Design review of a minibinder against the metal binding domain of Ada

This site on the metal binding domain of Ada poses a problem of mixed chemistry. Arginines and lysines lie among exposed hydrophobic side chains, so a binder must cover nonpolar surface while leaving nearby charges paired or in water. All structures here, and every gain or loss in binding, are computational estimates rather than measurements.

Target sequence: MIQHSQISPEDLRSKIHSREICFGGNKQLKIYGLFSCRSGKRMKKENRVFFTDEKDALQNNYRPCGHCMREAYQQWKELIVKRKLQG

Starting binder, a helical protein of 92 residues: QTFVEKYYELEKEMDKVYDEFLKEAKKEYKKNYKDYEKYKAFKKSYLKTSDKGKEYKKVDKKALKFSKKYYDENNKDDDFWDNEGKYYDDLQ

Predicted starting complex, target first:
């Protein structure tokens, strides 16, 4: 997980082009999503983080965005319900 | 009301409408298709054309307006996405 406030624009562009990072996130909401997400583009820089992949985001306790990743979000909700029934 | 509280309030509204859409889409799918990949394609198309899908898109737009307003009020000096956003649309 890389914070937007701690990386230069040049390094960020390079990591996106090399696919070293593939997802953005909002640490205030604990939500990750696609770079193309219109909602994800509209957050404070201090709240914006970046992830290598979905596994990296999930391991940091971020969940899929309901706007740009609706299918993944639905699957994530089902897993949370399953965990509640097991707990 | 905090940004986080309003965001989740709007998300709950979106979830309610989307769940109603899913119930309807599943009912329609049983009439026409049994293949999961075809169901995914049907669901995407049905979201654009059905009354419940259009209702979901209205609530989605409402949530987006809220996020944009919050961003504009709190990020007047941060133009990164305005300058770089188009390059990221093609990476997904």
């Amino acid at each position: 997980m890389i914070q937007h406030s701690q990386i230069s624009p040049e390094d960020l562009r390079s990591k996106i082009h090399s696919r070293e990072i593939c997802f953005g996130g909002n640490k205030q909401l604990k939500i990750y999503g696609l770079f193309s997400c219109r909602s994800g583009k509209r957050m404070k820089k201090e709240n914006r983080v970046f992830f290598t992949d979905e596994k990296d985001a999930l391991q940091n306790n971020y969940r899929p965005c309901g706007h740009c990743m609706r299918e993944a979000y639905q699957q994530w909700k089902e897993l949370i319900v399953k965990r509640k029934l097991q707990g | 009301q905090t940004f986080v509280e309003k965001y989740y309030e709007l998300e709950k509204e979106m979830d309610k409408v989307y769940d109603e859409f899913l119930k309807e889409a599943k009912k329609e799918y049983k009439k026409n298709y049994k293949d999961y990949e075809k169901y995914k394609a049907f669901k995407k198309s049905y979201l654009k054309t059905s009354d419940k899908g259009k209702e979901y898109k209205k609530v989605d737009k409402k949530a987006l307006k809220f996020s944009k307003k919050y961003y504009d009020e709190n990020n007047k000096d941060d133009d990164f996405w305005d300058n770089e956003g188009k390059y990221y649309d093609d990476l997904q």

Binder helix 1 runs past target Leu29, His67 and Arg70, helix 3 follows the target from Arg38 to Lys44, and helix 4 reaches target Leu12, Arg13 and Ile16. Each candidate carries two binder replacements and is compared with its parent, the best design so far.

If p.Asp15Asn/p.Trp81Tyr is introduced, the predicted verdict for binding is severe impairment. In the parent, Asp15 forms salt bridges with target Arg70 and Lys77, while binder Trp81 rests against target Lys41, Arg48 and Phe50. Removing the charge or shrinking the ring could be responsible, but the candidate cannot be placed reliably on the target.

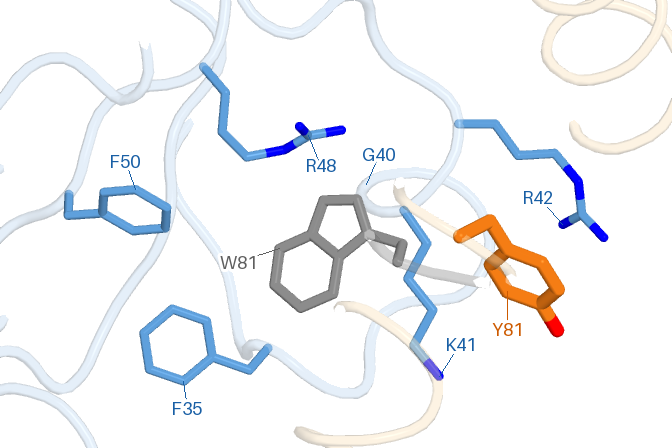
The p.Trp81Tyr replacement, with the old side chain gray, the new one orange, and target residues including Lys41, Arg48 and Phe50 blue. Only one of the repeated predictions is pictured each time, with dashes for its possible hydrogen bonds; the text counts only contacts that most of the models share.

Taken on its own, the p.Tyr8Met/p.Trp81Glu candidate is predicted to bind less tightly than the parent. It gives up the hydrogen bond from binder Tyr8 to the backbone of target Leu29, along with the broad indole at binder position 81. Its pose is uncertain, so nothing shows whether the glutamate finds a basic partner.

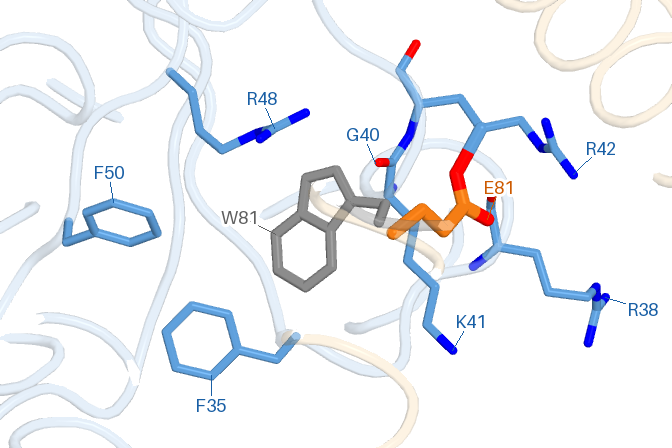
The p.Trp81Glu replacement near target Lys41, Arg42, Arg48 and Phe50.

The modelled grip of p.Phe3Leu/p.Glu11Trp on the target loosens sharply. The parent's Phe3 touches target Leu29, and its Glu11 pairs with target Arg63. A bulky, neutral tryptophan cannot keep that salt bridge, which is a plausible cost, although no dependable structure emerges.

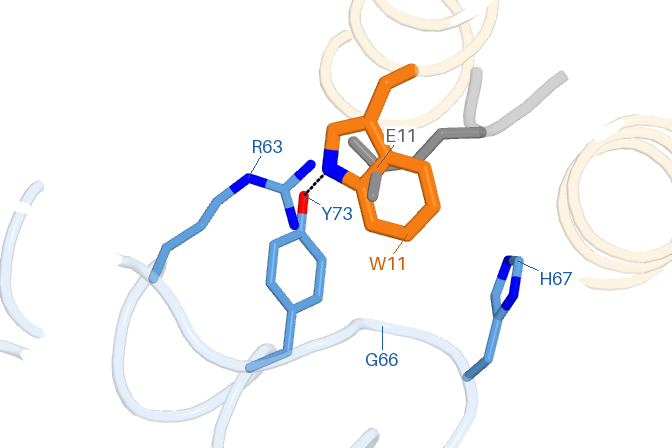
The p.Glu11Trp replacement near target Arg63, His67 and Tyr73.

With p.Asp19Leu/p.Gln92Met, the computed verdict is a large impairment. Binder Asp19 only grazes target Gln74 and Lys77, whereas binder Gln92 hydrogen bonds to the backbone of target Cys22. Both replacements remove polar groups, but with the binding geometry unresolved, the contacts do not explain so large a loss.

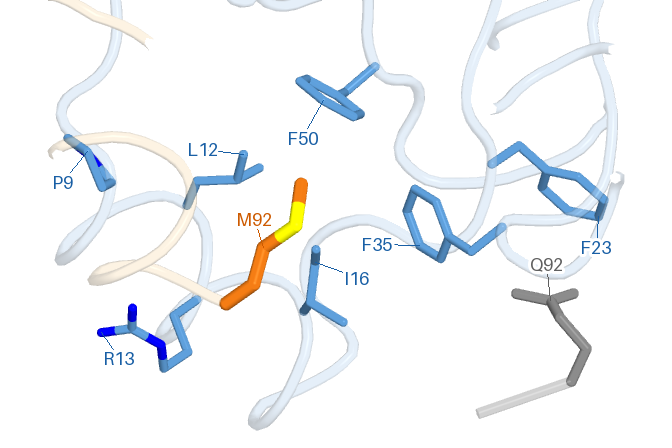
The p.Gln92Met replacement, overlaid on the parent's pose, near target Ile16, Phe23 and Phe35.

Taken as a pair, p.Tyr7Arg/p.Asn75Ile is expected to bind less tightly than the parent. Binder Tyr7 lies against target Leu29 and Ile31, and binder Asn75 against target Lys44. Arginine may be a poor match for that nonpolar patch, though the candidate has no trustworthy pose to confirm it.

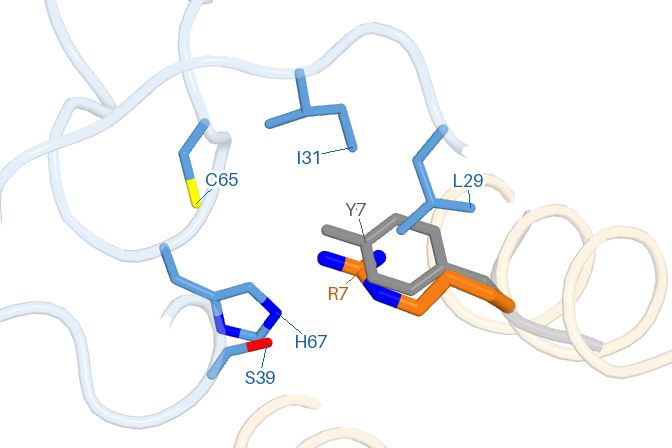
The p.Tyr7Arg replacement near target Leu29, Ile31 and His67.

The predicted grip of p.Tyr8Phe/p.Ser67Leu tightens. Binder Phe8 still covers target Leu29 without the tyrosine's backbone hydrogen bond, suggesting that the hydroxyl is dispensable. Binder Leu67 settles against target Ser39, which serine hardly reaches. Elsewhere, binder Tyr7 exchanges contact with target Ile31 for a hydrogen bond to target His67, and binder Phe3 reaches target Gln28. Either replacement could supply the gain, and both are carried forward.

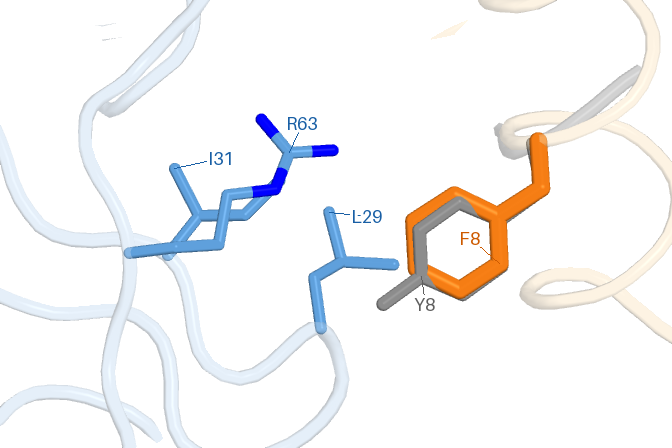
The p.Tyr8Phe replacement near target Leu29, Ile31 and Arg63.

If p.Tyr71Leu/p.Trp81Phe is introduced, binding is predicted to suffer greatly. Binder Leu71 keeps contact with target Arg42 but loses target Met43 and the tyrosine's hydrogen bond to target Asn26. The ring at binder position 81 moves from target Lys41 to His4 and Arg48. Both new side chains are smaller and unable to hydrogen bond, which may account for the decline.

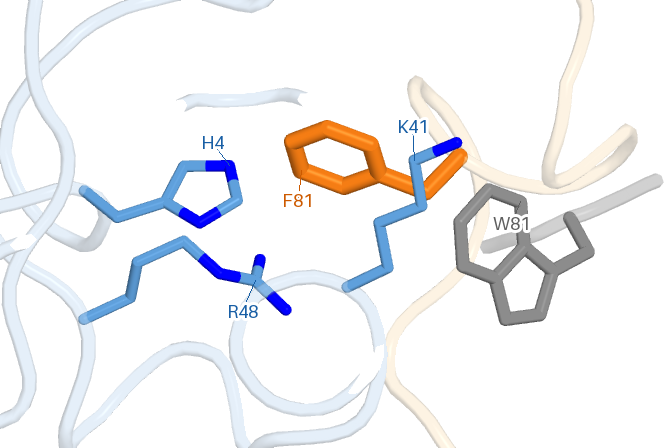
The p.Trp81Phe replacement, with the parent overlaid on the new pose, near target His4, Lys41 and Arg48.

On its own, the p.Val4Glu/p.Asp89Ala candidate is computed to bind more tightly than the parent. Binder Glu4 keeps contact with target Leu29 but not Gln28, and binder Ala89 surrenders a salt bridge with target Lys41, merely brushing target Ser36. These local losses do not explain a gain. The benefit may be indirect, since binder Trp81 leaves target Lys41 to meet Ile16 and hydrogen bond to the Phe35 backbone. Both replacements join the parent.

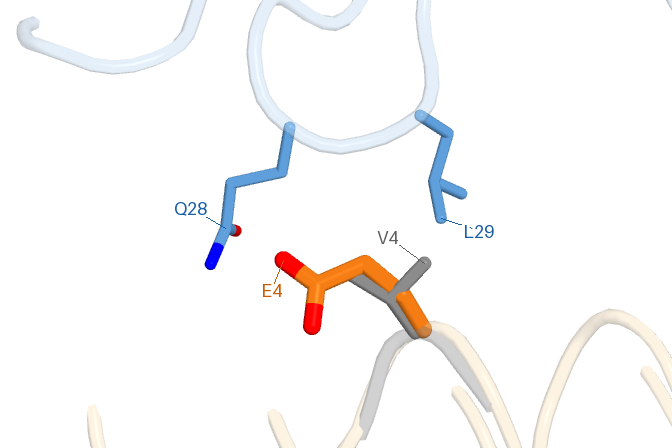
The p.Val4Glu replacement beside target Gln28 and Leu29.

The modelled grip of p.Lys61Asp/p.Gly85Met tightens. Binder Lys61 has no lasting partner, whereas Asp61 forms a salt bridge with target Arg38. Binder Gly85 scarcely meets target Phe35, whereas methionine extends across target Phe35, Arg48 and Phe50, and binder Trp81 shifts toward target Pro9 and Lys45. A complementary charge and better cover for the aromatic patch are both plausible causes, and the pair is retained.

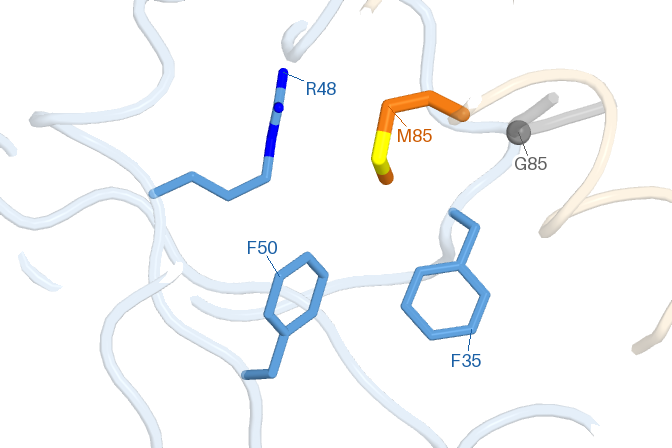
The p.Gly85Met replacement near target Phe35, Arg48 and Phe50.

With p.Asp19Thr/p.Leu67Asn, the expected verdict is severe impairment. Binder Thr19 gains a hydrogen bond to target Gln74, and binder Asn67 adds one to target Ser39, but the salt bridge from binder Asp15 to target Arg70 disappears. New hydrogen bonds must repay the cost of removing water from polar groups, and these may not.

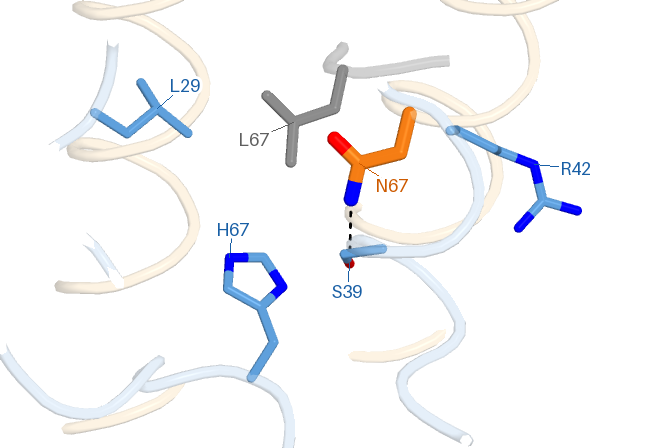
The p.Leu67Asn replacement near target Leu29, Ser39 and Arg42.

Taken together, p.Lys43Glu/p.Leu91Pro is predicted to bind less tightly than the parent. Reversing the charge at binder position 43 breaks its salt bridge with target Glu71, although binder Lys40 takes over that partner. Binder Pro91 loses leucine's faint contact with target Ile16 and His17 and, lacking a backbone amide hydrogen, may also fray helix 4.

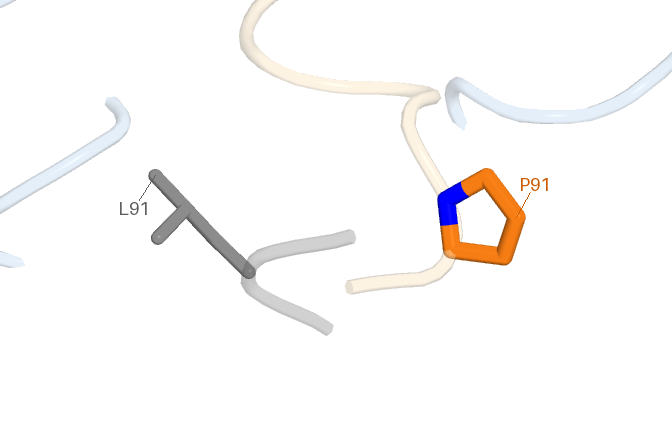
The p.Leu91Pro replacement, with the parent overlaid on the new pose and no target residue near enough to draw.

The computed grip of p.Asp19Val/p.Glu84Trp loosens greatly. Binder Asp19 is marginal to the parent's interface, but binder Glu84 pairs with target Arg13. Tryptophan cannot supply that charge, and the branched valine is an indifferent helix former. Either explanation is tentative because the complex is not modelled with confidence.

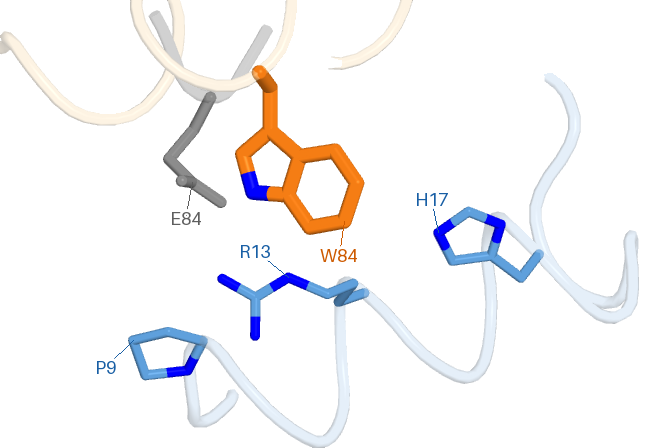
The p.Glu84Trp replacement near target Pro9, Arg13 and His17.

If p.Glu4Thr/p.Asp15Met is introduced, the predicted verdict is impairment. Binder Thr4 preserves the contact with target Leu29. Binder Met15 lies against target Gly66, Tyr73 and Gln74 but forfeits the aspartate's salt bridges to target Arg70 and Lys77 and its hydrogen bond to Tyr73. As with the earlier asparagine, losing this acid is a likely cost, though neither candidate isolates it.

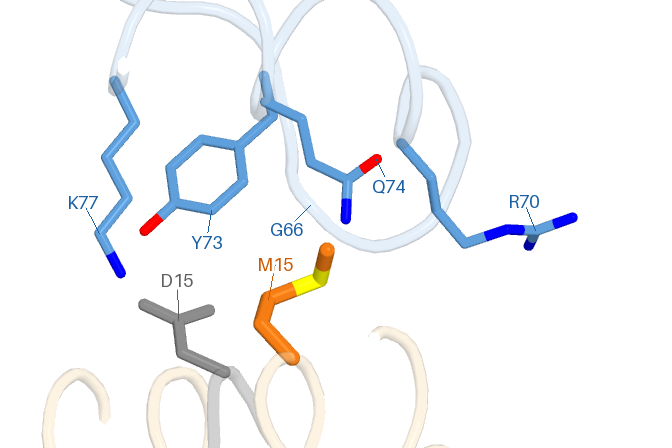
The p.Asp15Met replacement near target Arg70, Tyr73 and Lys77.

By itself, the p.Leu64Asp/p.Glu84Trp candidate is expected to bind far less tightly than the parent. Binder Leu64 covers target Arg38, Ser39 and His67; aspartate keeps only Arg38 of these, while forming salt bridges with it and target Arg42. Binder Trp84 trades the salt bridge with target Arg13 for contact with target Ile16 and Phe35. The new interactions apparently fail to make up for those they displace.

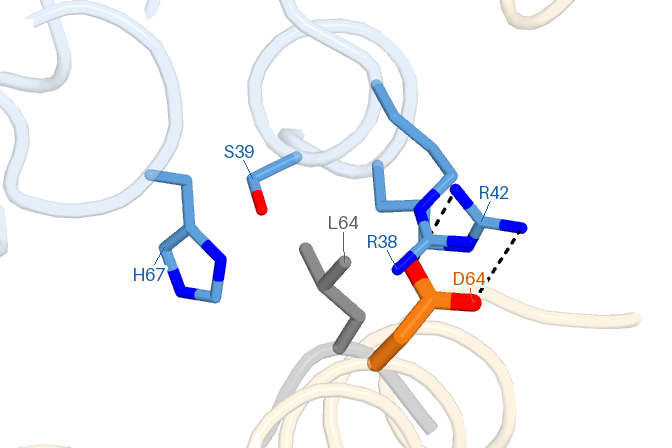
The p.Leu64Asp replacement near target Arg38, Ser39, Arg42 and His67.

The predicted grip of p.Tyr71Leu/p.Glu84Phe loosens sharply. Binder Leu71 makes no stable contact where tyrosine engages target Asn26, Arg42 and Met43. Binder Phe84 touches target Arg13 but cannot pair with its charge. Both changes echo earlier losses, suggesting that the tyrosine and the acid are useful, although their shares cannot be separated.

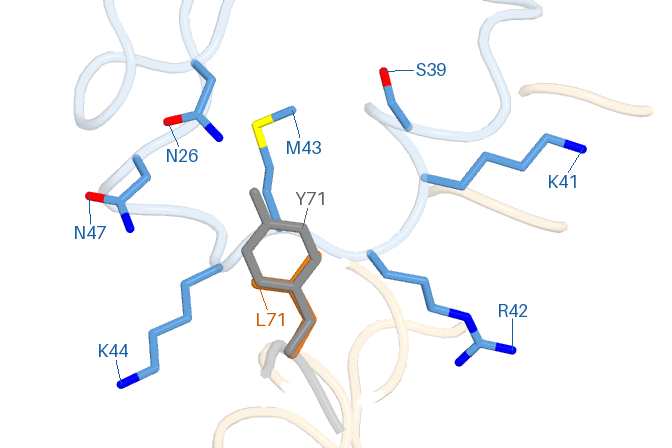
The p.Tyr71Leu replacement near target Asn26, Arg42 and Met43.

With p.Asp60Tyr/p.Gln92Tyr, the modelled verdict is a large impairment. Binder Tyr60 leans on target His67 instead of hydrogen bonding to it, and nearby binder Asp61 loses its salt bridge with target Arg38. Binder Tyr92 bonds to the target backbone at Ile16 rather than at Cys22 and Phe35. The rings may be too bulky to preserve these polar arrangements.

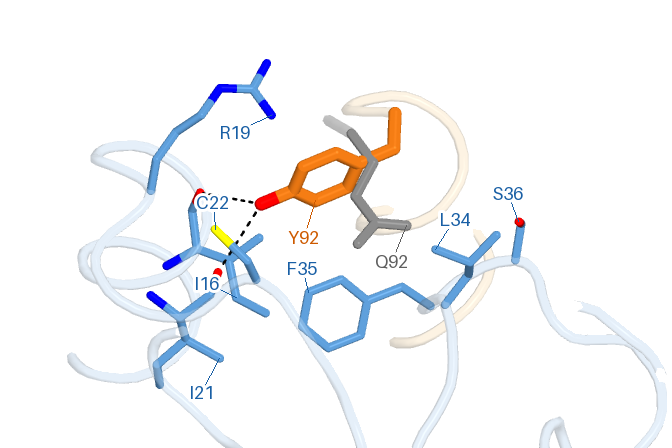
The p.Gln92Tyr replacement near target Ile16, Arg19, Cys22 and Phe35.

The best design overall is p.Val4Glu/p.Tyr8Phe/p.Lys61Asp/p.Ser67Leu/p.Gly85Met/p.Asp89Ala. It is predicted to bind far better than the starting design, and its interface is modelled with confidence.

Final sequence: QTFEEKYFELEKEMDKVYDEFLKEAKKEYKKNYKDYEKYKAFKKSYLKTSDKGKEYKKVDDKALKFLKKYYDENNKDDDFWDNEMKYYADLQ

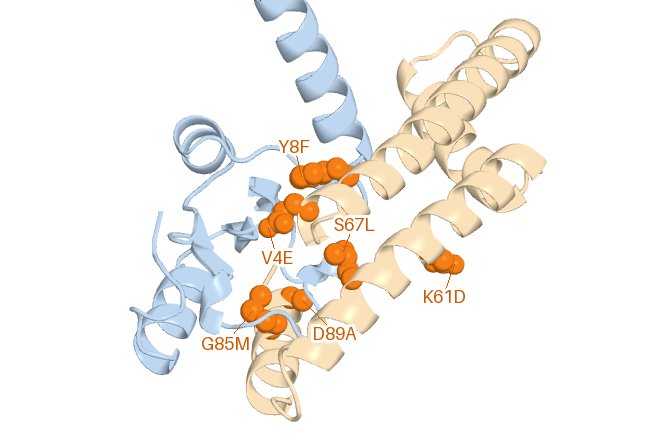
The final complex, with the target pale blue, the binder pale orange, and side chains that differ from the start as orange spheres.

The predictions favor a binder that sets acids opposite the target's basic residues: binder Glu11 at target Arg63, Asp15 at target Arg70 and Lys77, Asp61 at target Arg38, and Glu84 at target Arg13, with binder Asp72, Asp79 and Asp82 around target Arg42. Between these pairs they favor nonpolar cover. Binder Phe3, Tyr7 and Phe8 surround target Leu29, binder Leu64 and Leu67 lie over target Ser39, and binder Met85 spans target Phe35 and Phe50. Large aromatics suit binder positions 71, 81 and 88, while binder Asp60 and Gln92 provide hydrogen bonds to target His67 and the target backbone, respectively.

The predictions disfavor candidates that exchange the acids at binder positions 11, 15, 60 or 84 for neutral side chains, shrink binder Tyr71 or Trp81, or make binder Leu64 or Leu67 polar. Because replacements come in pairs, each preference is an inference. Salt bridges alone are an unreliable guide: predicted binding improves in a candidate that loses one at binder position 89 and falls sharply in a candidate that adds them at position 64.